# Mutating a nanobody against Cgi121

Cgi121 from the fission yeast Schizosaccharomyces pombe is a subunit of the EKC/KEOPS complex, which modifies tRNA. The site considered here combines helices, loops and a short stretch of strand, offering hydrophobic side chains, exposed backbone and positively charged lysines.

Target sequence: MILPLFPETQVHVFVYENVSNCAAIHEQLISQNPIYDYAFLDAATILYKKQVYSAIIRALEDRRDEQMKTKTIHSEVILSLSPKTEISSAFRQFSMTKKSKNIVVVKIDSKLTEEEEFERLDKLVEGNRVEFSDEELQKLIDFKVLKKNYKLDPSTLENPLASILSSIALRGYS

Starting nanobody: QVQLVESGGGLVQAGGSLRLSCAASGRTFSDYTMAWFRRAPGKEREFVAAITWSGDSTFYTDSVKGRFTISRDHAKNTVSLQMNSLRPEDTAVYYCAAESYDFGSPSEYDYWGQGTRVTVSA

A model of the two together, with the target as the first chain:
């Protein structure tokens, strides 16, 4: 997929359920293995497609404006999901951990088609690919985690999307 | 390109009902999440209700829950807001809004109507 504001940037997003090797993936990320150059998100923290796209757009805007806080665009996506600017908190809250079961995987600056990128990723992830859709994401979300990460109160529980997107868009401006 | 036109606003007594309608131009209406927002005098826009494009899931702000119902009619290419048990605090300009993930917009909603005024008298 190509974003209108970033026409030279190809983005792919994949969702896997029942992943059995998150611990092995996590070790590869810690060792900075370039084959694993993706953003690996815990699907328990993602309710909407637009949540992921808003984080991607924010990360790309920060890269364009030379305001990235992390070393890679993929780590910047993880930070951009957070309502706060602290890197360690964002990774703790949104990144895949060794205990994760379902994941959302983002590739930015891909030179491959979606199917070609999937073929590479599928060699790394031991799980079942599902569609990147609000329907599938809603099956994988943990609402307790979502409420905690975005400080959702009873007044926002019926429509959390607007509150979540505002948190991503306004991070660092208030 | 999507254009949104609201209608159905007007003056109504407290406890009364109004039905707002939003007509969308274009063949991709079913591809959009549609919402209603409102702006009371001197205040910022606030979320009222939304209906998703994929499953007709609906969302409401607490102050209208049980009184307002959002619905869509694919044959008429419209989204509607049935407003019952109206209160003076519901007085506002009501805006129809639409978003599409295909545009990748950083805003909450990509398209907005010009608004329709609702006045609820005591």
């Amino acid at each position: 997929m190509i974003l209108p504001l970033f026409p030279e940037t190809q983005v792919h997003v994949f969702v896997y359920e029942n992943v059995s090797n998150c611990a092995a993936i996590h070790e590869q990320l810690i060792s900075q293995n370039p084959i694993y150059d993706y953003a690996f998100l815990d699907a328990a923290t993602i309710l909407y497609k637009k949540q992921v796209y808003s984080a991607i757009i924010r990360a790309l805007e920060d890269r364009r404006d030379e305001q990235m806080k992390t070393k890679t665009i993929h780590s910047e996506v993880i930070l951009s999901l957070s309502p706060k600017t602290e890197i360690s908190s964002a990774f703790r809250q949104f990144s895949m951990t060794k205990k994760s079961k379902n994941i959302v995987v983002v590739k930015i600056d891909s030179k491959l088609t979606e199917e070609e990128e999937f073929e590479r990723l599928d060699k790394l992830v031991e799980g079942n690919r599902v569609e990147f859709s609000d329907e599938e994401l809603q099956k994988l979300i943990d609402f307790k985690v979502l409420k905690k990460n975005y400080k959702l109160d009873p007044s926002t529980l019926e429509n959390p999307l607007a509150s979540i997107l505002s948190s991503i868009a306004l991070r660092g401006y208030s | 390109q999507v254009q949104l036109v609201e209608s159905g606003g007007g003056l109504v007594q407290a406890g009364g009902s109004l039905r707002l309608s939003c007509a969308a131009s274009g063949r991709t209406f079913s591809d959009y999440t549609m919402a209603w927002f409102r702006r009371a005098p001197g205040k910022e826009r606030e979320f009222v209700a939304a209906i998703t494009w994929s499953g007709d899931s609906t969302f409401y702000t607490d102050s209208v829950k049980g009184r307002f119902t959002i619905s869509r009619d694919h044959a008429k290419n419209t989204v509607s807001l049935q407003m019952n048990s109206l209160r003076p605090e519901d007085t506002a300009v009501y805006y129809c809004a639409a978003e599409s993930y295909d545009f990748g917009s950083p805003s909450e909603y990509d398209y907005w109507g010009q608004g329709t005024r609702v006045t609820v008298s005591a």

None of these binders was made or tested, so all structures and binding effects are predictions. A script chose the mutations, applying each set to the best nanobody so far, the incumbent. Numbering runs sequentially along each chain instead of following an antibody scheme.

## Variant 1: p.Thr33Leu and p.Ser105Thr

Thr33 lay in the nanobody's first binding loop, CDR1, and Ser105 in its third, CDR3. Neither had assignable contacts, because the starting design could not be placed reliably on the target. The pair was computed to be neutral. Placement remained uncertain, and the starting design was kept.

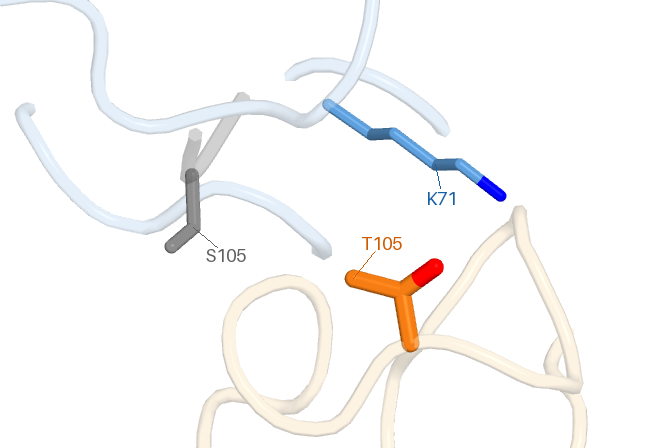
Binder p.Ser105Thr with target Lys71, the old binder overlaid on the new pose, showing the old side chain in gray, the new in orange and the target in blue. The close-ups each come from a single predicted structure, whose polar contacts are dashed; a bond that most other predictions lack is treated as absent in the text.

## Variant 2: p.Ser105Thr and p.Ser107Leu

Two CDR3 serines without established partners gave way to bulkier residues. The calculation rated this variant as poorly as the start, again with no dependable pose. It nevertheless became the incumbent, carrying both mutations forward.

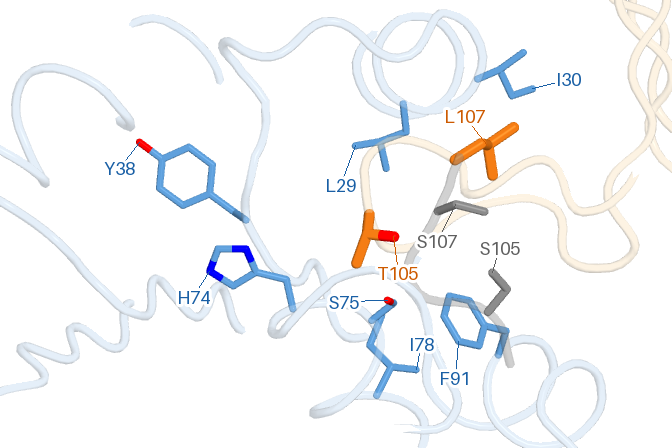
Binder p.Ser105Thr and p.Ser107Leu, overlaid on the new pose, with target Leu29, Ile30, His74 and Ser75.

## Variant 3: p.Leu107Gly

Leu107, whose contacts were unknown, lost its side chain. The computed result was equally poor, and leucine stayed. With neither version reliably placed, there was no interface to interpret.

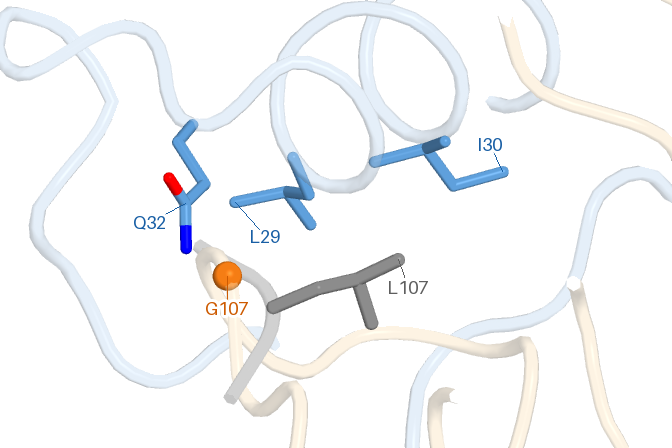
Binder p.Leu107Gly with target Leu29, Ile30 and Gln32.

## Variant 4: p.Ser57Asp and p.Leu107Thr

Ser57 in CDR2 became acidic, and Leu107 became smaller and polar; neither had defined partners before. The calculation was roughly indifferent, and the incumbent remained.

Contacts did emerge, however. Asp57 formed a salt bridge with target Lys98, while Thr107 hydrogen-bonded to the backbone of target Leu29 and, through its own backbone, to target Gln32. Plausible bonds alone did not ensure a better design.

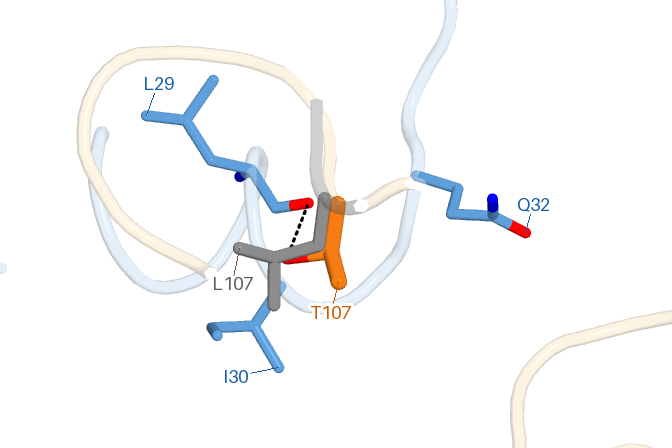
Binder p.Leu107Thr with target Leu29, Ile30 and Gln32.

## Variant 5: p.Glu99Ala, p.Leu107Thr and p.Glu108Gln

Three CDR3 residues, all without known contacts, changed together, removing two negative charges. The combination was computed to be strongly favorable and became the incumbent.

Thr107 hydrogen-bonded to target Leu29 and Gln32 and rested against Ile30. Binder Gln108 lay against target Lys71, while Ala99 found no lasting partner. Since Thr107 had appeared before without a gain, removing charge may have helped the loop settle, but no single mutation could be credited.

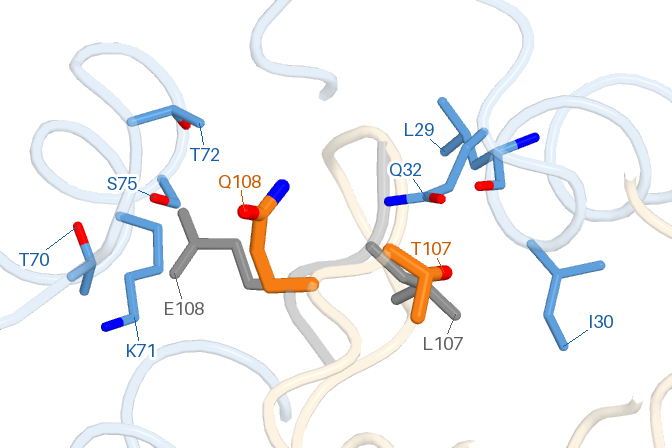
Binder p.Glu108Gln and p.Leu107Thr with target Leu29, Ile30, Gln32 and Lys71.

## Variant 6: p.Phe59Tyr, p.Thr107Gln and p.Tyr109Thr

Phe59 in CDR2 had touched target His26, Glu27 and Ile30. Thr107 held the bonds just described, and Tyr109 in CDR3 hydrogen-bonded to the backbone of target Ile30 while leaning on Gln32.

The calculation strongly disfavored the set, which was dropped. No reliable pose survived, perhaps because all three mutations disturbed the packing around target Ile30.

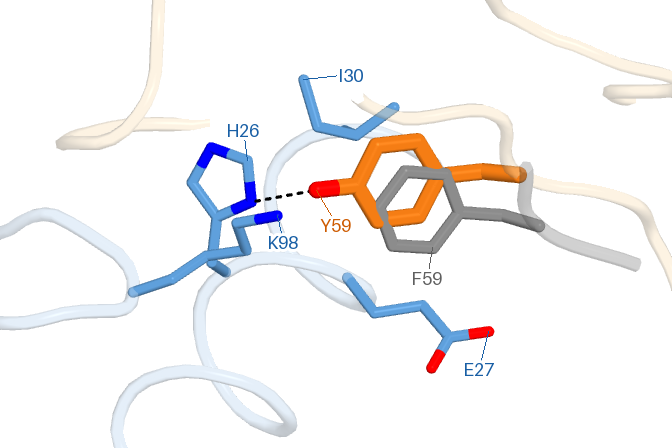
Binder p.Phe59Tyr with target His26, Glu27, Ile30 and Lys98.

## Variant 7: p.Thr33Ser and p.Tyr109Ser

Serine replaced both Thr33, which touched target Ile30, and Tyr109, which engaged target Ile30 and Gln32. This was computed to be highly unfavorable and was discarded. The nanobody's placement became uncertain. Serine cannot match tyrosine's reach, a plausible cause, although the lost methyl group of Thr33 could also have mattered.

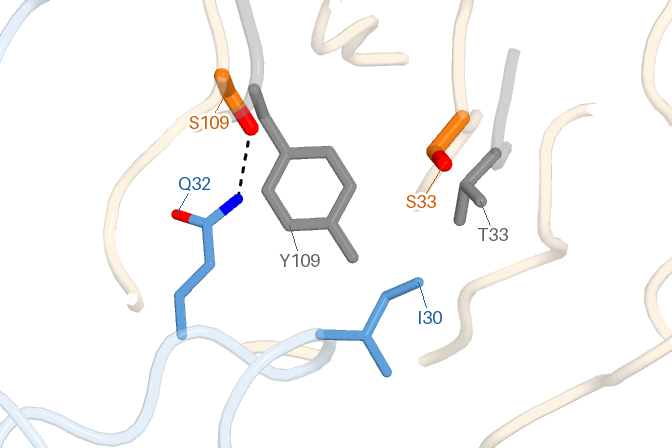
Binder p.Tyr109Ser and p.Thr33Ser with target Ile30 and Gln32.

## Variant 8: p.Ser30Glu, p.Asp31Glu and p.Gly55Asp

Ser30 and Asp31 in CDR1 and Gly55 in CDR2 had no persistent target contacts. Their replacement was slightly favored by the calculation, and all three mutations were kept.

Asp55 formed a salt bridge with target Lys98, the likeliest contribution, since neither glutamate found a steady partner. Elsewhere, target Ile30 traded its packing with binder Thr107 for Asp102, and binder Phe103 lost a backbone hydrogen bond to target Ser95.

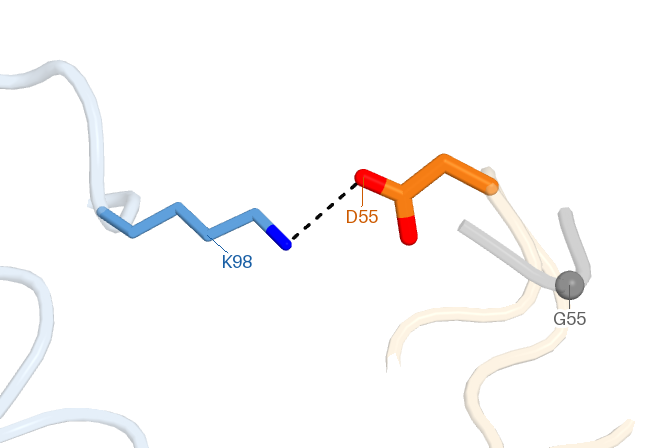
Binder p.Gly55Asp, overlaid on the new pose, with target Lys98.

## Variant 9: p.Glu31Asp and p.Asp102Glu

Glu31 had no stable partner, whereas Asp102 in CDR3 touched target Ile30 and bonded through its backbone to target His26. The swap was computed to be unfavorable and was not retained.

Glu102 only grazed those two residues, and Asp31 remained unengaged. The extra methylene at 102 may have spoiled a close fit, though it was not tried alone.

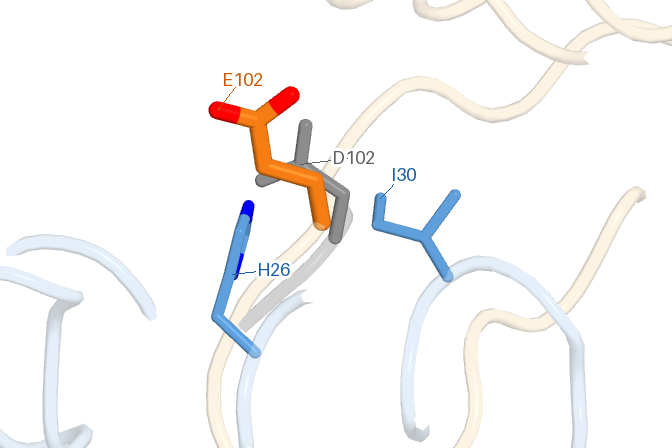
Binder p.Asp102Glu with target His26 and Ile30.

## Variant 10: p.Phe103Trp

Phe103 in CDR3 sat against target His26 and Thr97. Enlarging its ring made little computed difference, so phenylalanine stayed. Tryptophan kept both contacts and added target Phe91, suggesting spare room but little reward for filling it.

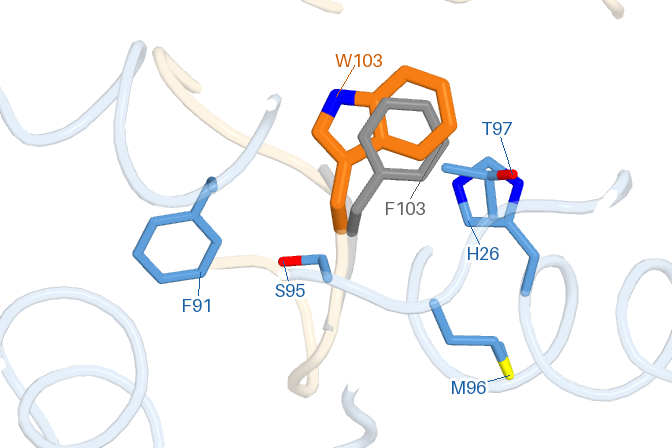
Binder p.Phe103Trp with target His26, Phe91 and Thr97.

## Variant 11: p.Trp53Tyr, p.Tyr101Trp and p.Gln108Glu

Trp53 in CDR2 had rested on target Arg92, and Tyr101 in CDR3 on target Ile87 and Phe91. Gln108 by now hydrogen-bonded to target Lys71, Thr72 and Ser75. The calculation favored the trio, making it the incumbent.

Trp101 covered target Ile87, Ser88 and Phe91, while Tyr53 only brushed target Arg92. Glu108 bonded to target Ser75 and the backbone of Lys71 and Thr72. Binder Asp102 and Tyr109 gained hydrogen bonds to target His26 and Lys71, respectively.

A broader ring on a hydrophobic patch and an acid near a lysine could each have helped. The return of Glu108 also suggested that removing its charge had not been the key to variant 5.

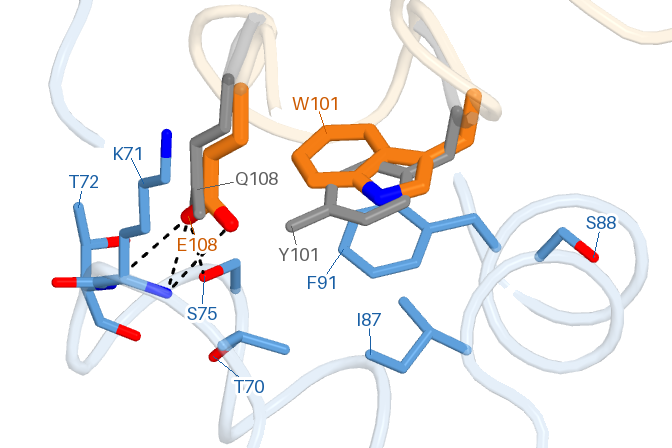
Binder p.Gln108Glu and p.Tyr101Trp with target Lys71, Thr72, Ser75, Ile87, Ser88 and Phe91.

## Variant 12: p.Phe103Met

Phe103, now touching target His26 and Ser95, became a flexible methionine. The mutation was computed to be about neutral and was left behind. Met103 met target His26, Met96 and Thr97, and binder Phe59 also reached His26. An aromatic ring thus seemed optional at 103.

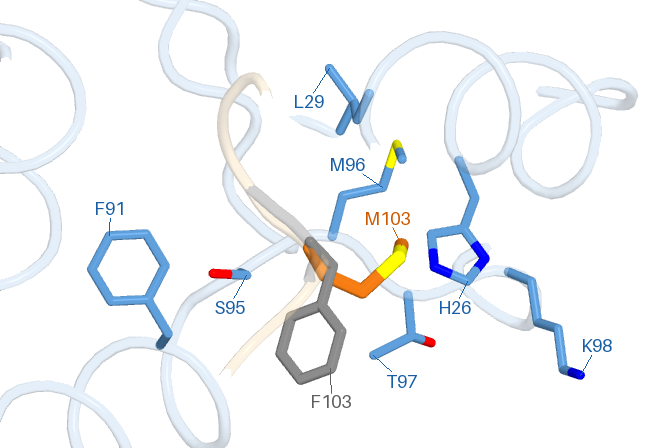
Binder p.Phe103Met with target His26, Met96 and Thr97.

## Variant 13: p.Thr105Met and p.Tyr109Thr

Thr105 had nestled among target Ala39, His74 and Ser75, while Tyr109 linked target Ile30, Gln32 and Lys71. Heavily disfavored by the calculation, the pair was rejected.

The variant had no dependable pose. Methionine may have been too long for threonine's niche, but the loss of Tyr109, shared with variants 6 and 7, could equally explain the result.

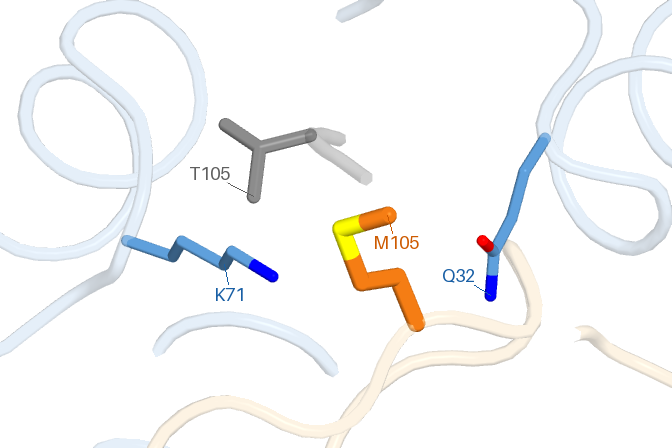
Binder p.Thr105Met, overlaid on the new pose, with target Gln32 and Lys71.

## Variant 14: p.Tyr53Trp, p.Ser57Asp and p.Thr107Val

Tyr53 had skimmed target Arg92, Ser57 hydrogen-bonded to target Lys98, and Thr107 bonded to target Leu29 and Gln32. The calculation showed no clear preference, leaving the incumbent in place.

Trp53 restored packing against target Arg92, and Asp57 made a salt bridge with target Lys98. Val107 lost one hydrogen bond but kept those made by its backbone and pressed against target Leu29 and Ile30. Gains and losses, including a few elsewhere, may have cancelled out.

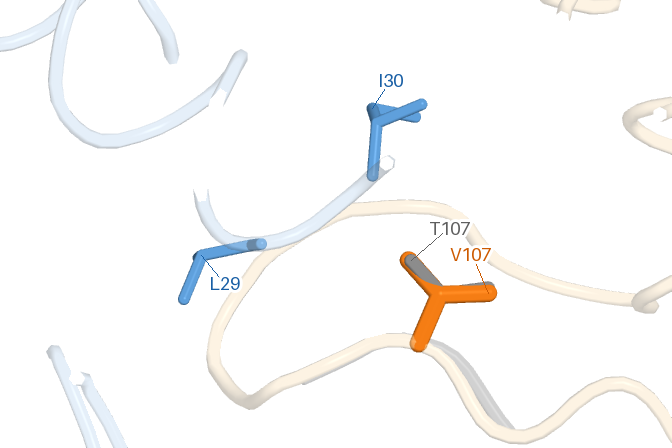
Binder p.Thr107Val with target Leu29 and Ile30.

## Variant 15: p.Ser54Glu and p.Phe103Met

Ser54 in CDR2 lacked a steady partner, and Phe103 lay against target His26 and Ser95. The pair was computed to be essentially neutral and was not adopted.

Glu54 stayed unengaged, while Met103 touched target His26, Thr97 and Lys98 and made a backbone bond to Ser95. Other contacts appeared, including a salt bridge from binder Lys65 to target Glu27. The contacts did not explain why no gain followed.

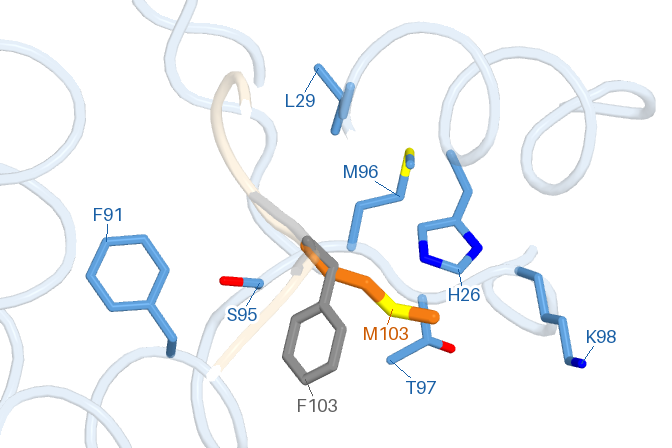
Binder p.Phe103Met with target His26, Ser95, Thr97 and Lys98.

## Variant 16: p.Asp55Gly

Asp55, the salt-bridge partner of target Lys98, reverted to glycine. This single mutation was computed to be strongly unfavorable, and aspartate stayed.

The nanobody could no longer be placed reliably, perhaps through lost charge pairing or a looser CDR2. Variant 5 had held a pose with Gly55, so this dependence probably reflected the surrounding sequence too.

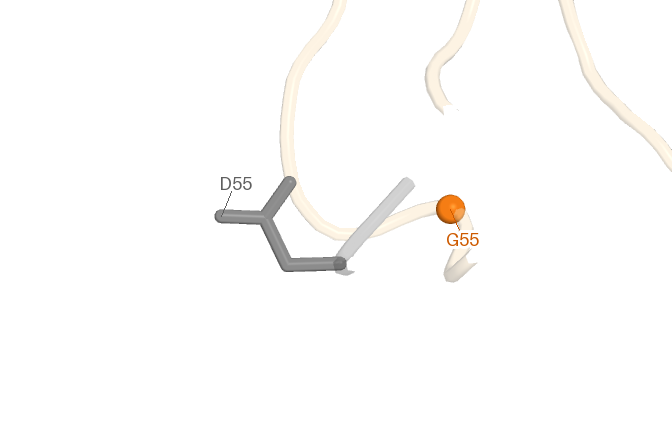
Binder p.Asp55Gly, with the old binder overlaid on the new pose and no target residue near enough to draw.

## The resulting nanobody

Variant 11 was the best overall, strongly favored over the start and with a confidently predicted interface. It carried p.Ser30Glu, p.Asp31Glu, p.Trp53Tyr, p.Gly55Asp, p.Glu99Ala, p.Tyr101Trp, p.Ser105Thr and p.Ser107Thr.

Final sequence: QVQLVESGGGLVQAGGSLRLSCAASGRTFEEYTMAWFRRAPGKEREFVAAITYSDDSTFYTDSVKGRFTISRDHAKNTVSLQMNSLRPEDTAVYYCAAASWDFGTPTEYDYWGQGTRVTVSA

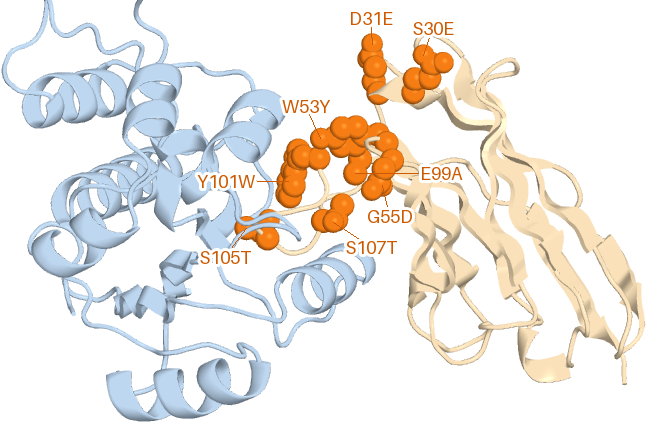
The final complex, with the target pale blue, the binder pale orange and side chains that differ from the start as orange spheres.

## What Cgi121 wants from a binder

The predictions favored an interface carried by CDR3 positions 101 to 110. The best design placed a large aromatic at 101 against target Ile87 and Phe91, a short acid at 102 beside target His26, a compact threonine at 105, and tyrosine at 109 by target Ile30 and Gln32. Binder Gly104 and Thr107 paired backbone to backbone with target Phe40 and Leu29, respectively. Position 107 accommodated either threonine or valine, and 103 accepted all three large hydrophobic residues tried. Binder Phe37, Phe47 and Phe59 added packing around target Ile30.

The calculations also favored acids facing the target's lysines: binder Asp55 at Lys98, the clearest isolated effect, with binder Glu108 and Asp110 sitting at Lys71. Variants with further acids at 54 or 57 brought no gain.

The predictions argued most directly against removing Asp55. They also cautioned against shrinking Tyr109 or lengthening residues 102 and 105, though that evidence came only from combined mutations.